The starting design was a 118-residue nanobody, modelled against a helical surface of the putative HTH-type transcriptional regulator YybR from Actinomycetes. All structures and binding effects described here were computed, not measured.

Target sequence: MTRSRALDPNVCGVTAAIAVIDGKWKTALLWLLESGPRRPGELRRLLPGLTEKVLTQALREMETDGLVHREVHDVLPLKTEYSLTGFGRELSEALAPVSDWGHRRLERLTTAPEGRPAS

Starting nanobody: EVQLVESGGGVVQPGGSLRLSCAASGFTISTSLMYWYRQAAGIERELIATIYGFGFTKYVDSVKGRFTISRDNSENTMYLQMNSLRAEDTGLYYCARREGSFTPIGYWGQGTLVTVSS

The predicted pose of the binder on its target:
């Protein structure tokens, strides 16, 4: 336990959590890995616009942050699968109410009182 | 295929105890993020307890120390042990589940009624 308190913005728990899901793709990767292990090719197919370079970097960062586990099946040709760690699954579950809030925000942006969309 | 069935509600005096059950089918309850909600008349449903897939539990302040959430893997059932019941605990109690952590809650039981009256 550090002697610094919550008043130090560099030790804010929300800031620390946001730092490990920083970027465009990491929350989507958490989402897809929650249902089970996946190969990088599967992740790219499920996330249009995600390049191999960006995927590899995001997964490496998530592994460094303890959120995912990389399994290499060395039988032949090498097969790599990623899965959530227990810590990663805990983060996914902790984000559920944030996801609820986000859905309510999206609904407000697309819904007019009389149902007329803005163009 | 996912179903949740609550039971164990009834009428009790203030200070009494009840244990609610949430029987699950179509998924394994012991590794699932699960919730207990309650609804008093004329009020929106209130989240009161959460159990995470890892077994960590969380309670709203109004029930903390009085209610305990638990699971039984052999029965695929979640429980809510309610002690030191108060009149304001009266309401319809629901268990609930998401399909995944980032989807809205979409699976609800039918509810079981708890009435705390003298």
């Amino acid at each position: 336990m550090t002697r610094s308190r919550a008043l130090d913005p560099n030790v804010c728990g929300v800031t620390a959590a946001i730092a490990v899901i920083d970027g465009k793709w990491k929350t989507a990767l958490l989402w897809l890995l929650e249902s089970g292990p996946r190969r990088p090719g599967e992740l790219r197919r499920l996330l249009p616009g995600l390049t191999e370079k960006v995927l590899t970097q995001a997964l490496r960062e998530m592994e460094t942050d303890g959120l995912v586990h990389r399994e290499v099946h060395d039988v032949l040709p090498l097969k790599t699968e990623y899965s959530l760690t227990g810590f990663g699954r805990e983060l996914s579950e902790a984000l559920a109410p944030v996801s609820d809030w986000g859905h309510r925000r999206l609904e407000r942006l697309t819904t007019a009182p009389e149902g007329r969309p803005a163009s | 295929e996912v179903q949740l069935v609550e039971s164990g509600g009834g009428v009790v005096q203030p200070g009494g105890s009840l244990r609610l059950s949430c029987a699950a089918s179509g998924f394994t309850i012991s590794t699932s993020l699960m919730y207990w909600y309650r609804q008093a008349a004329g009020i929106e449903r209130e989240l009161i307890a959460t159990i995470y897939g890892f077994g960590f539990t969380k309670y709203v302040d109004s029930v903390k120390g009085r209610f305990t959430i638990s699971r039984d893997n052999s029965e695929n059932t979640m429980y809510l042990q309610m002690n030191s019941l108060r009149a304001e605990d009266t309401g319809l109690y629901y268990c609930a589940r998401r399909e995944g952590s980032f989807t809205p809650i979409g699976y609800w039981g039918q509810g079981t009624l708890v009435t705390v009256s003298s």

Residues are numbered sequentially along each chain, not by an antibody scheme. Binder L33 in CDR1 and Y52 in CDR2 packed against target E93, the backbone of G53 hydrogen-bonded to that glutamate, and F54 rested on target E90.

In CDR3, R98 lay against target A96 and formed a salt bridge with D100. Binder S101 touched target S92 and made backbone and side-chain hydrogen bonds to E34. Binder F102 nestled among target L30, W31, S92 and L95, with a backbone hydrogen bond to S99, while T103 and P104 met target W31 and H103, respectively.

## Mutant Y52V

The binder carrying Y52V fell far below the starting design in predicted binding. The tyrosine had packed against target E93, and with valine the binder could not be placed reliably. A short, branched side chain probably could not reach the surface that the ring had covered.

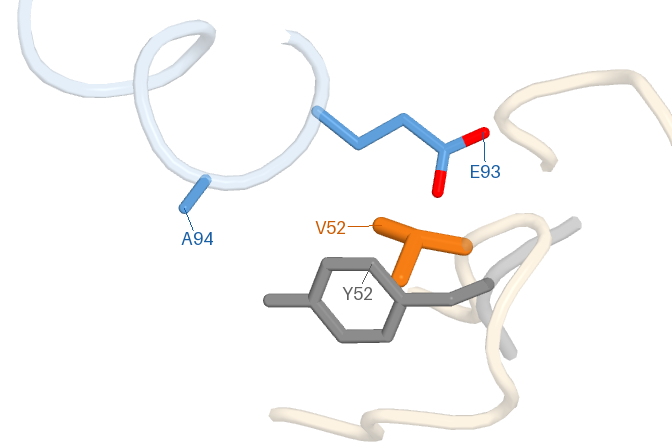
Y52V is shown with the old side chain in gray, the new one in orange, and target E93 and A94 in blue. Dashes in these pictures mark polar contacts in a single prediction; only those that persist from model to model count as bonds in the text.

## Mutant S101Y

S101Y was predicted to weaken binding. Serine had hydrogen-bonded to target E34 while lying against S92, whereas the mutant had no dependable bound arrangement. Tyrosine also has a hydroxyl, but its ring presumably held that group too far out to substitute.

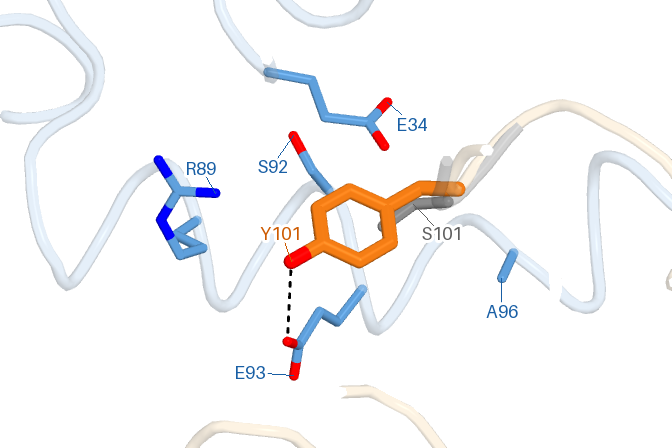
S101Y is shown near target E34, S92 and E93.

## Mutant P104T

When P104T was examined, modelled binding diminished. Proline had rested on target H103, and the threonine mutant's position was uncertain. Because proline restricts the backbone, its removal may have loosened CDR3 as well as changing the contact.

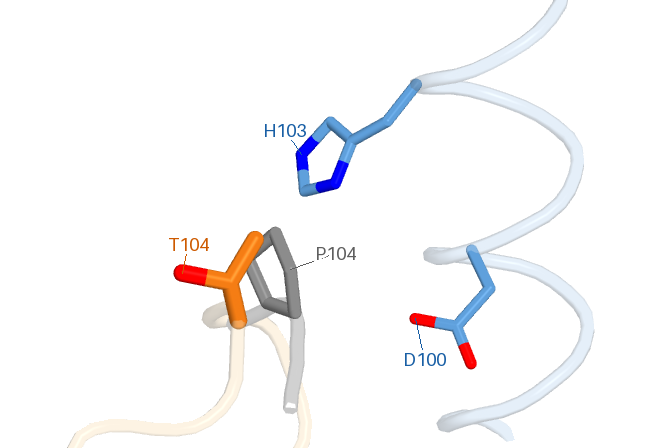
P104T is shown beside target D100 and H103.

## Mutant S101G

The result for S101G was poorer predicted binding, and no convincing complex emerged. Glycine cannot supply serine's side-chain hydrogen bond to target E34, and it may also have made the loop too flexible. Small size alone did not appear sufficient here.

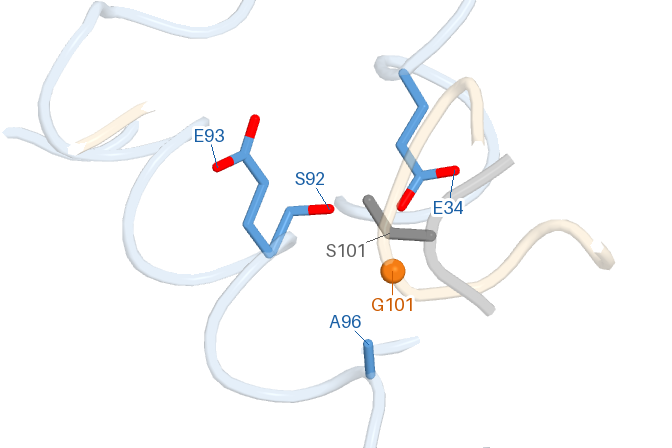
S101G is shown with target E34 and S92.

## Mutant G100N

Introduced into the running best, still the starting design, G100N boosted predicted binding. This CDR3 glycine had only grazed target E34. Asparagine packed against target W31 and hydrogen-bonded to its backbone, an added attachment that apparently outweighed the loss of packing between binder S101 and target S92. The mutation was carried forward.

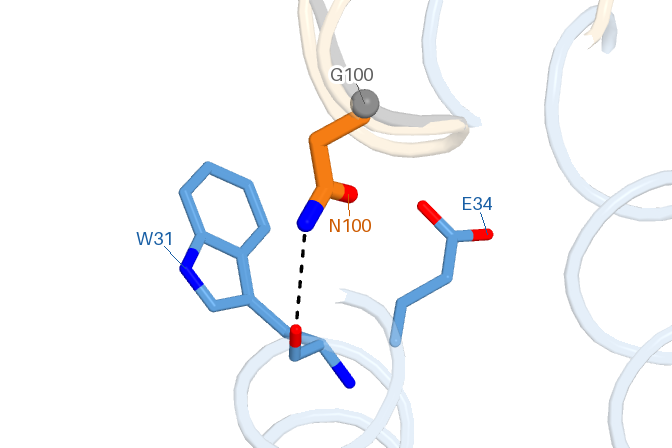
G100N is shown beside target W31 and E34.

## Mutant L33R

The binder carrying L33R was predicted to bind far less well than the running best. Leucine had packed against target E93, and the arginine mutant found no well-defined placement. Although a positive charge might seem suited to a glutamate, this CDR1 position probably needed compact, nonpolar packing.

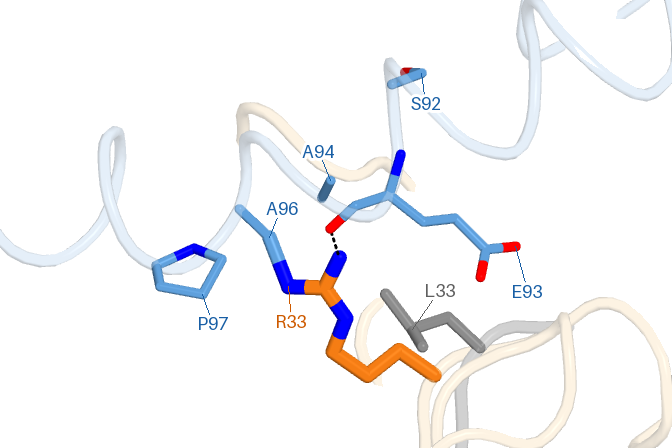
L33R is shown near target S92, E93 and A96.

## Mutant Y35F

The calculations suggested that Y35F weakened binding. This CDR1 tyrosine had only brushed target A96, and phenylalanine made no consistent contact. Binder L33 also lost its packing on target E93, as did binder T103 on target W31. The hydroxyl may therefore have helped to position other interface residues.

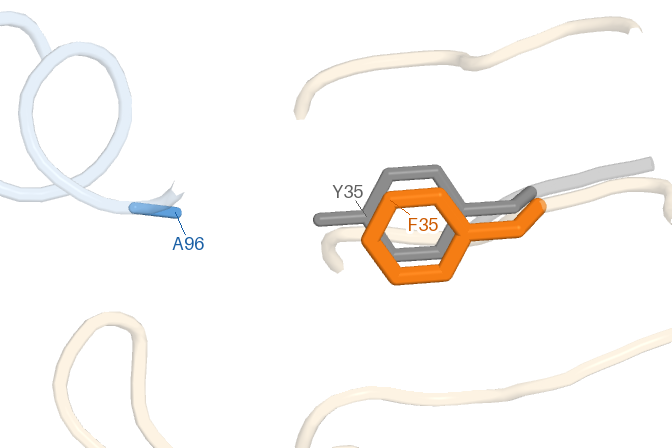
Y35F is shown with target A96.

## Mutant F54Y

Examination of F54Y showed enhanced binding in the model. In the running best, this CDR2 phenylalanine lay against target G86 and R89. Tyrosine instead packed on E90, the ring's partner in the starting design. Its hydroxyl may have suited these charged surroundings, although no new hydrogen bond explained the gain. F54Y joined G100N in the running best.

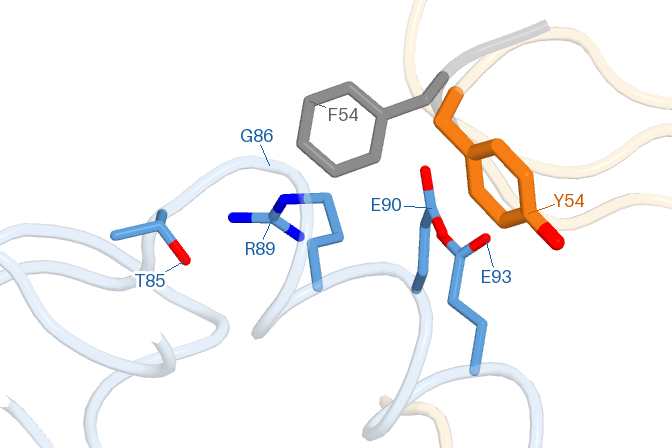
F54Y is shown near target G86, R89 and E90.

## Mutant G53R

For G53R, the prediction was much poorer binding. Arginine kept the backbone hydrogen bond to target E93, packed against it, and formed salt bridges with both E34 and E93. Binder S101 also gained a hydrogen bond to the backbone of target S92. However, the new positive charge lay close to target R89. Repulsion, or the cost of fitting a long side chain where there had been none, may have outweighed the added contacts.

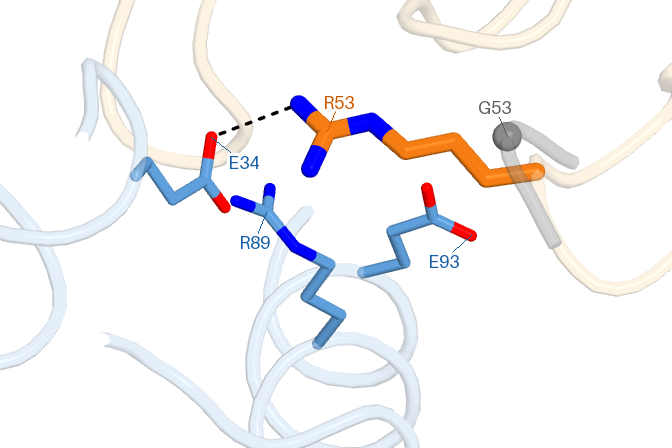
G53R is shown among target E34, R89 and E93.

## Mutant G53S

Substituted into the running best, G53S improved computed binding. Serine preserved the backbone hydrogen bond to target E93 and added another through its side chain. A small, neutral donor could apparently engage the glutamate without crowding the site or repelling target R89. The running best now carried G53S, F54Y and G100N.

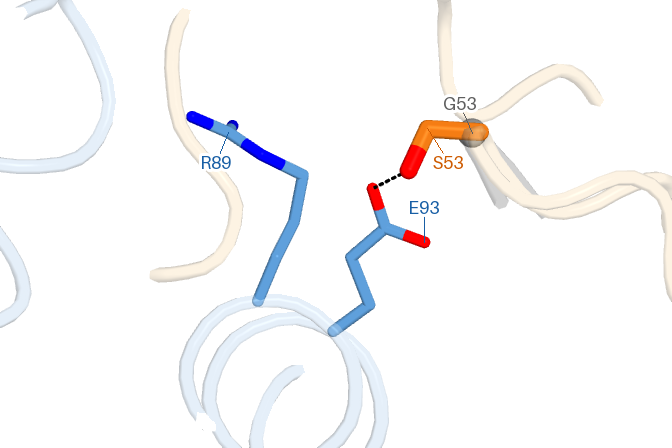
G53S is shown beside target R89 and E93.

## Mutant S101R

The binder carrying S101R trailed the running best by a wide margin in predicted binding. Serine had held target E34 through both backbone and side chain, but the mutant could not be positioned with confidence. Arginine's complementary charge probably did not compensate for its length.

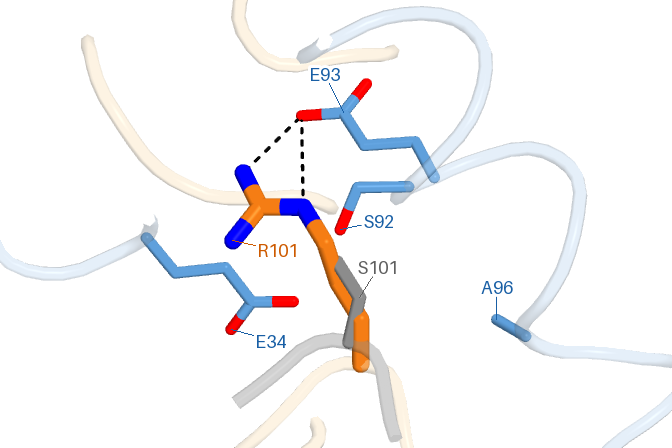
S101R is shown near target E34, S92 and E93.

## Mutant R98N

R98N was predicted to weaken binding severely. Arginine had extended from CDR3 across target A96 to pair with target D100, whereas asparagine maintained no contact with the target. Being shorter and neutral, it seemed to lack both the reach and the charge required.

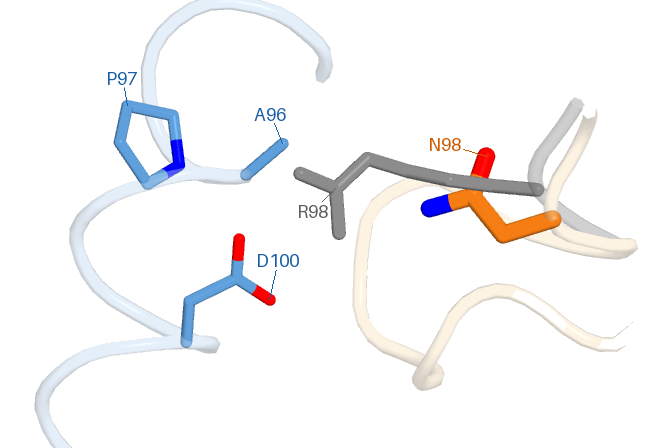
R98N is shown with target A96, P97 and D100.

## Mutant Y54D

When Y54D was assessed, computed binding dropped sharply. Tyrosine had packed on target E90, while aspartate touched G36 and formed a salt bridge with R89, and the binder shifted. Binder Y52 gained packing on target R89 and a hydrogen bond to E93, and binder F56 met target G86. In exchange, binder S53 lost its hydrogen bonds to target E93, and binder R98 left target A96. The new charge pair appeared to come at the expense of a better overall fit.

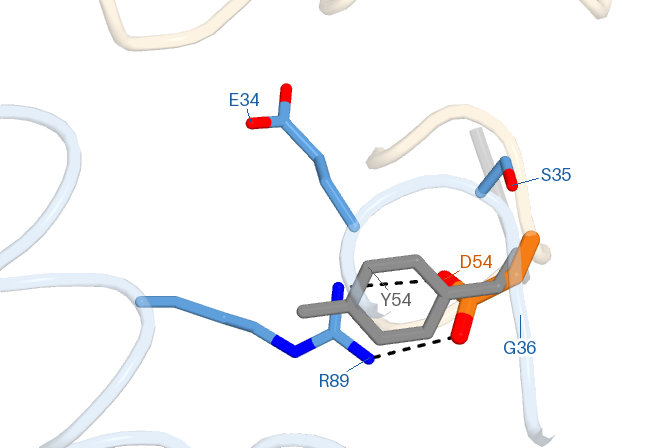
Y54D is shown near target G36 and R89, with the old binder laid onto the new pose.

## Mutant S101H

The outcome for S101H was far poorer predicted binding. Histidine hydrogen-bonded to target E34 and S92 and packed against both, as well as E93, but serine's backbone hydrogen bond to E34 was gone. The ring may have denied the loop a close approach that mattered more than the extra contacts.

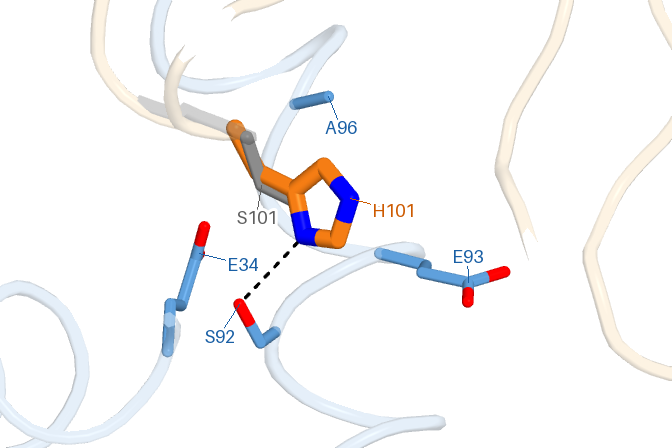
S101H is shown among target E34, S92 and E93.

## Mutant S53N

Placed in the running best, S53N greatly impaired modelled binding. Asparagine retained the backbone hydrogen bond to target E93 and packed on R89, but lacked serine's side-chain bond to E93. Binder F102 also lost a contact it had acquired with target T27. As with arginine, the side chain was probably too large for this position.

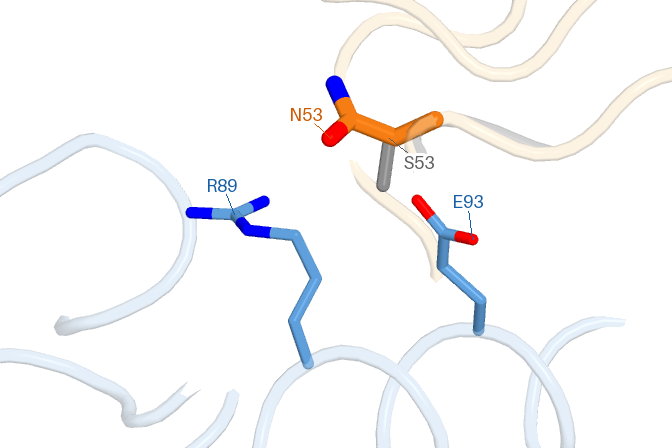
S53N is shown beside target R89 and E93.

## Mutant S101W

The binder carrying S101W was predicted to be far weaker than the running best. With tryptophan replacing the serine that had bonded to target E34, no reliable binding geometry emerged. The bulky indole most likely could not fit where the small hydroxyl had.

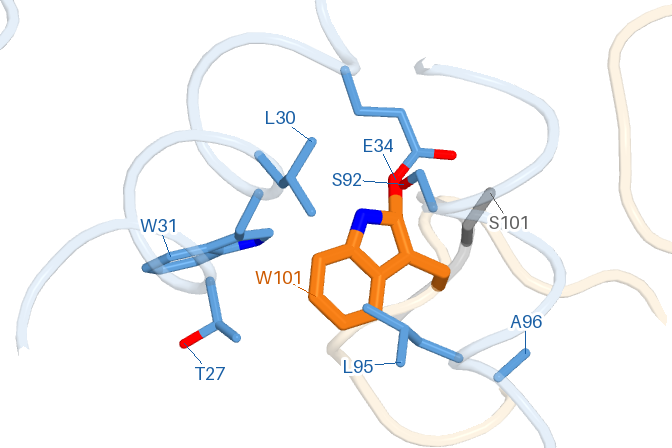
S101W is shown near target W31, E34, S92 and L95.

## The final design and the target's preferences

The best design overall combined G53S, F54Y and G100N. Its predicted binding was far better than that of the starting design, and its interface was modelled with confidence.

Final nanobody: EVQLVESGGGVVQPGGSLRLSCAASGFTISTSLMYWYRQAAGIERELIATIYSYGFTKYVDSVKGRFTISRDNSENTMYLQMNSLRAEDTGLYYCARRENSFTPIGYWGQGTLVTVSS

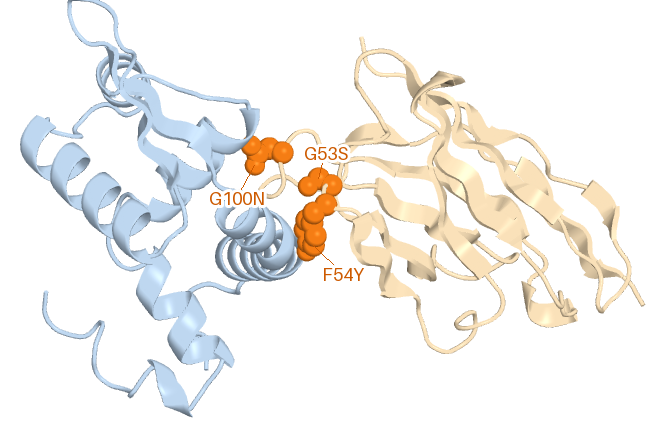
The final complex is shown with the target in pale blue, the binder in pale orange, and the side chains from G53S, F54Y and G100N as orange spheres.

The predictions favored a binder that surrounded target E93 with packing from L33 and Y52 and hydrogen bonds from a small serine at position 53. Beside these, tyrosine was preferred at binder position 54, against target E90, and the hydroxyl of binder Y35 appeared to give indirect support.

In CDR3, they favored a long, positive arginine at position 98 for target D100, asparagine at 100 for target W31 and, in the final model, E34, serine at 101 for target E34, and proline at 104 for target H103. Binder F102 occupied the largely hydrophobic patch formed by target T27, L30, W31, S92 and L95, although no mutant tested it.

The predictions argued against side chains larger than serine at binder positions 53 and 101, glycine at 101, and shortened side chains at 52 and 98. They also disfavored every new charge tried, at positions 33, 53, 54 and 101, even though an opposite charge lay nearby on the target.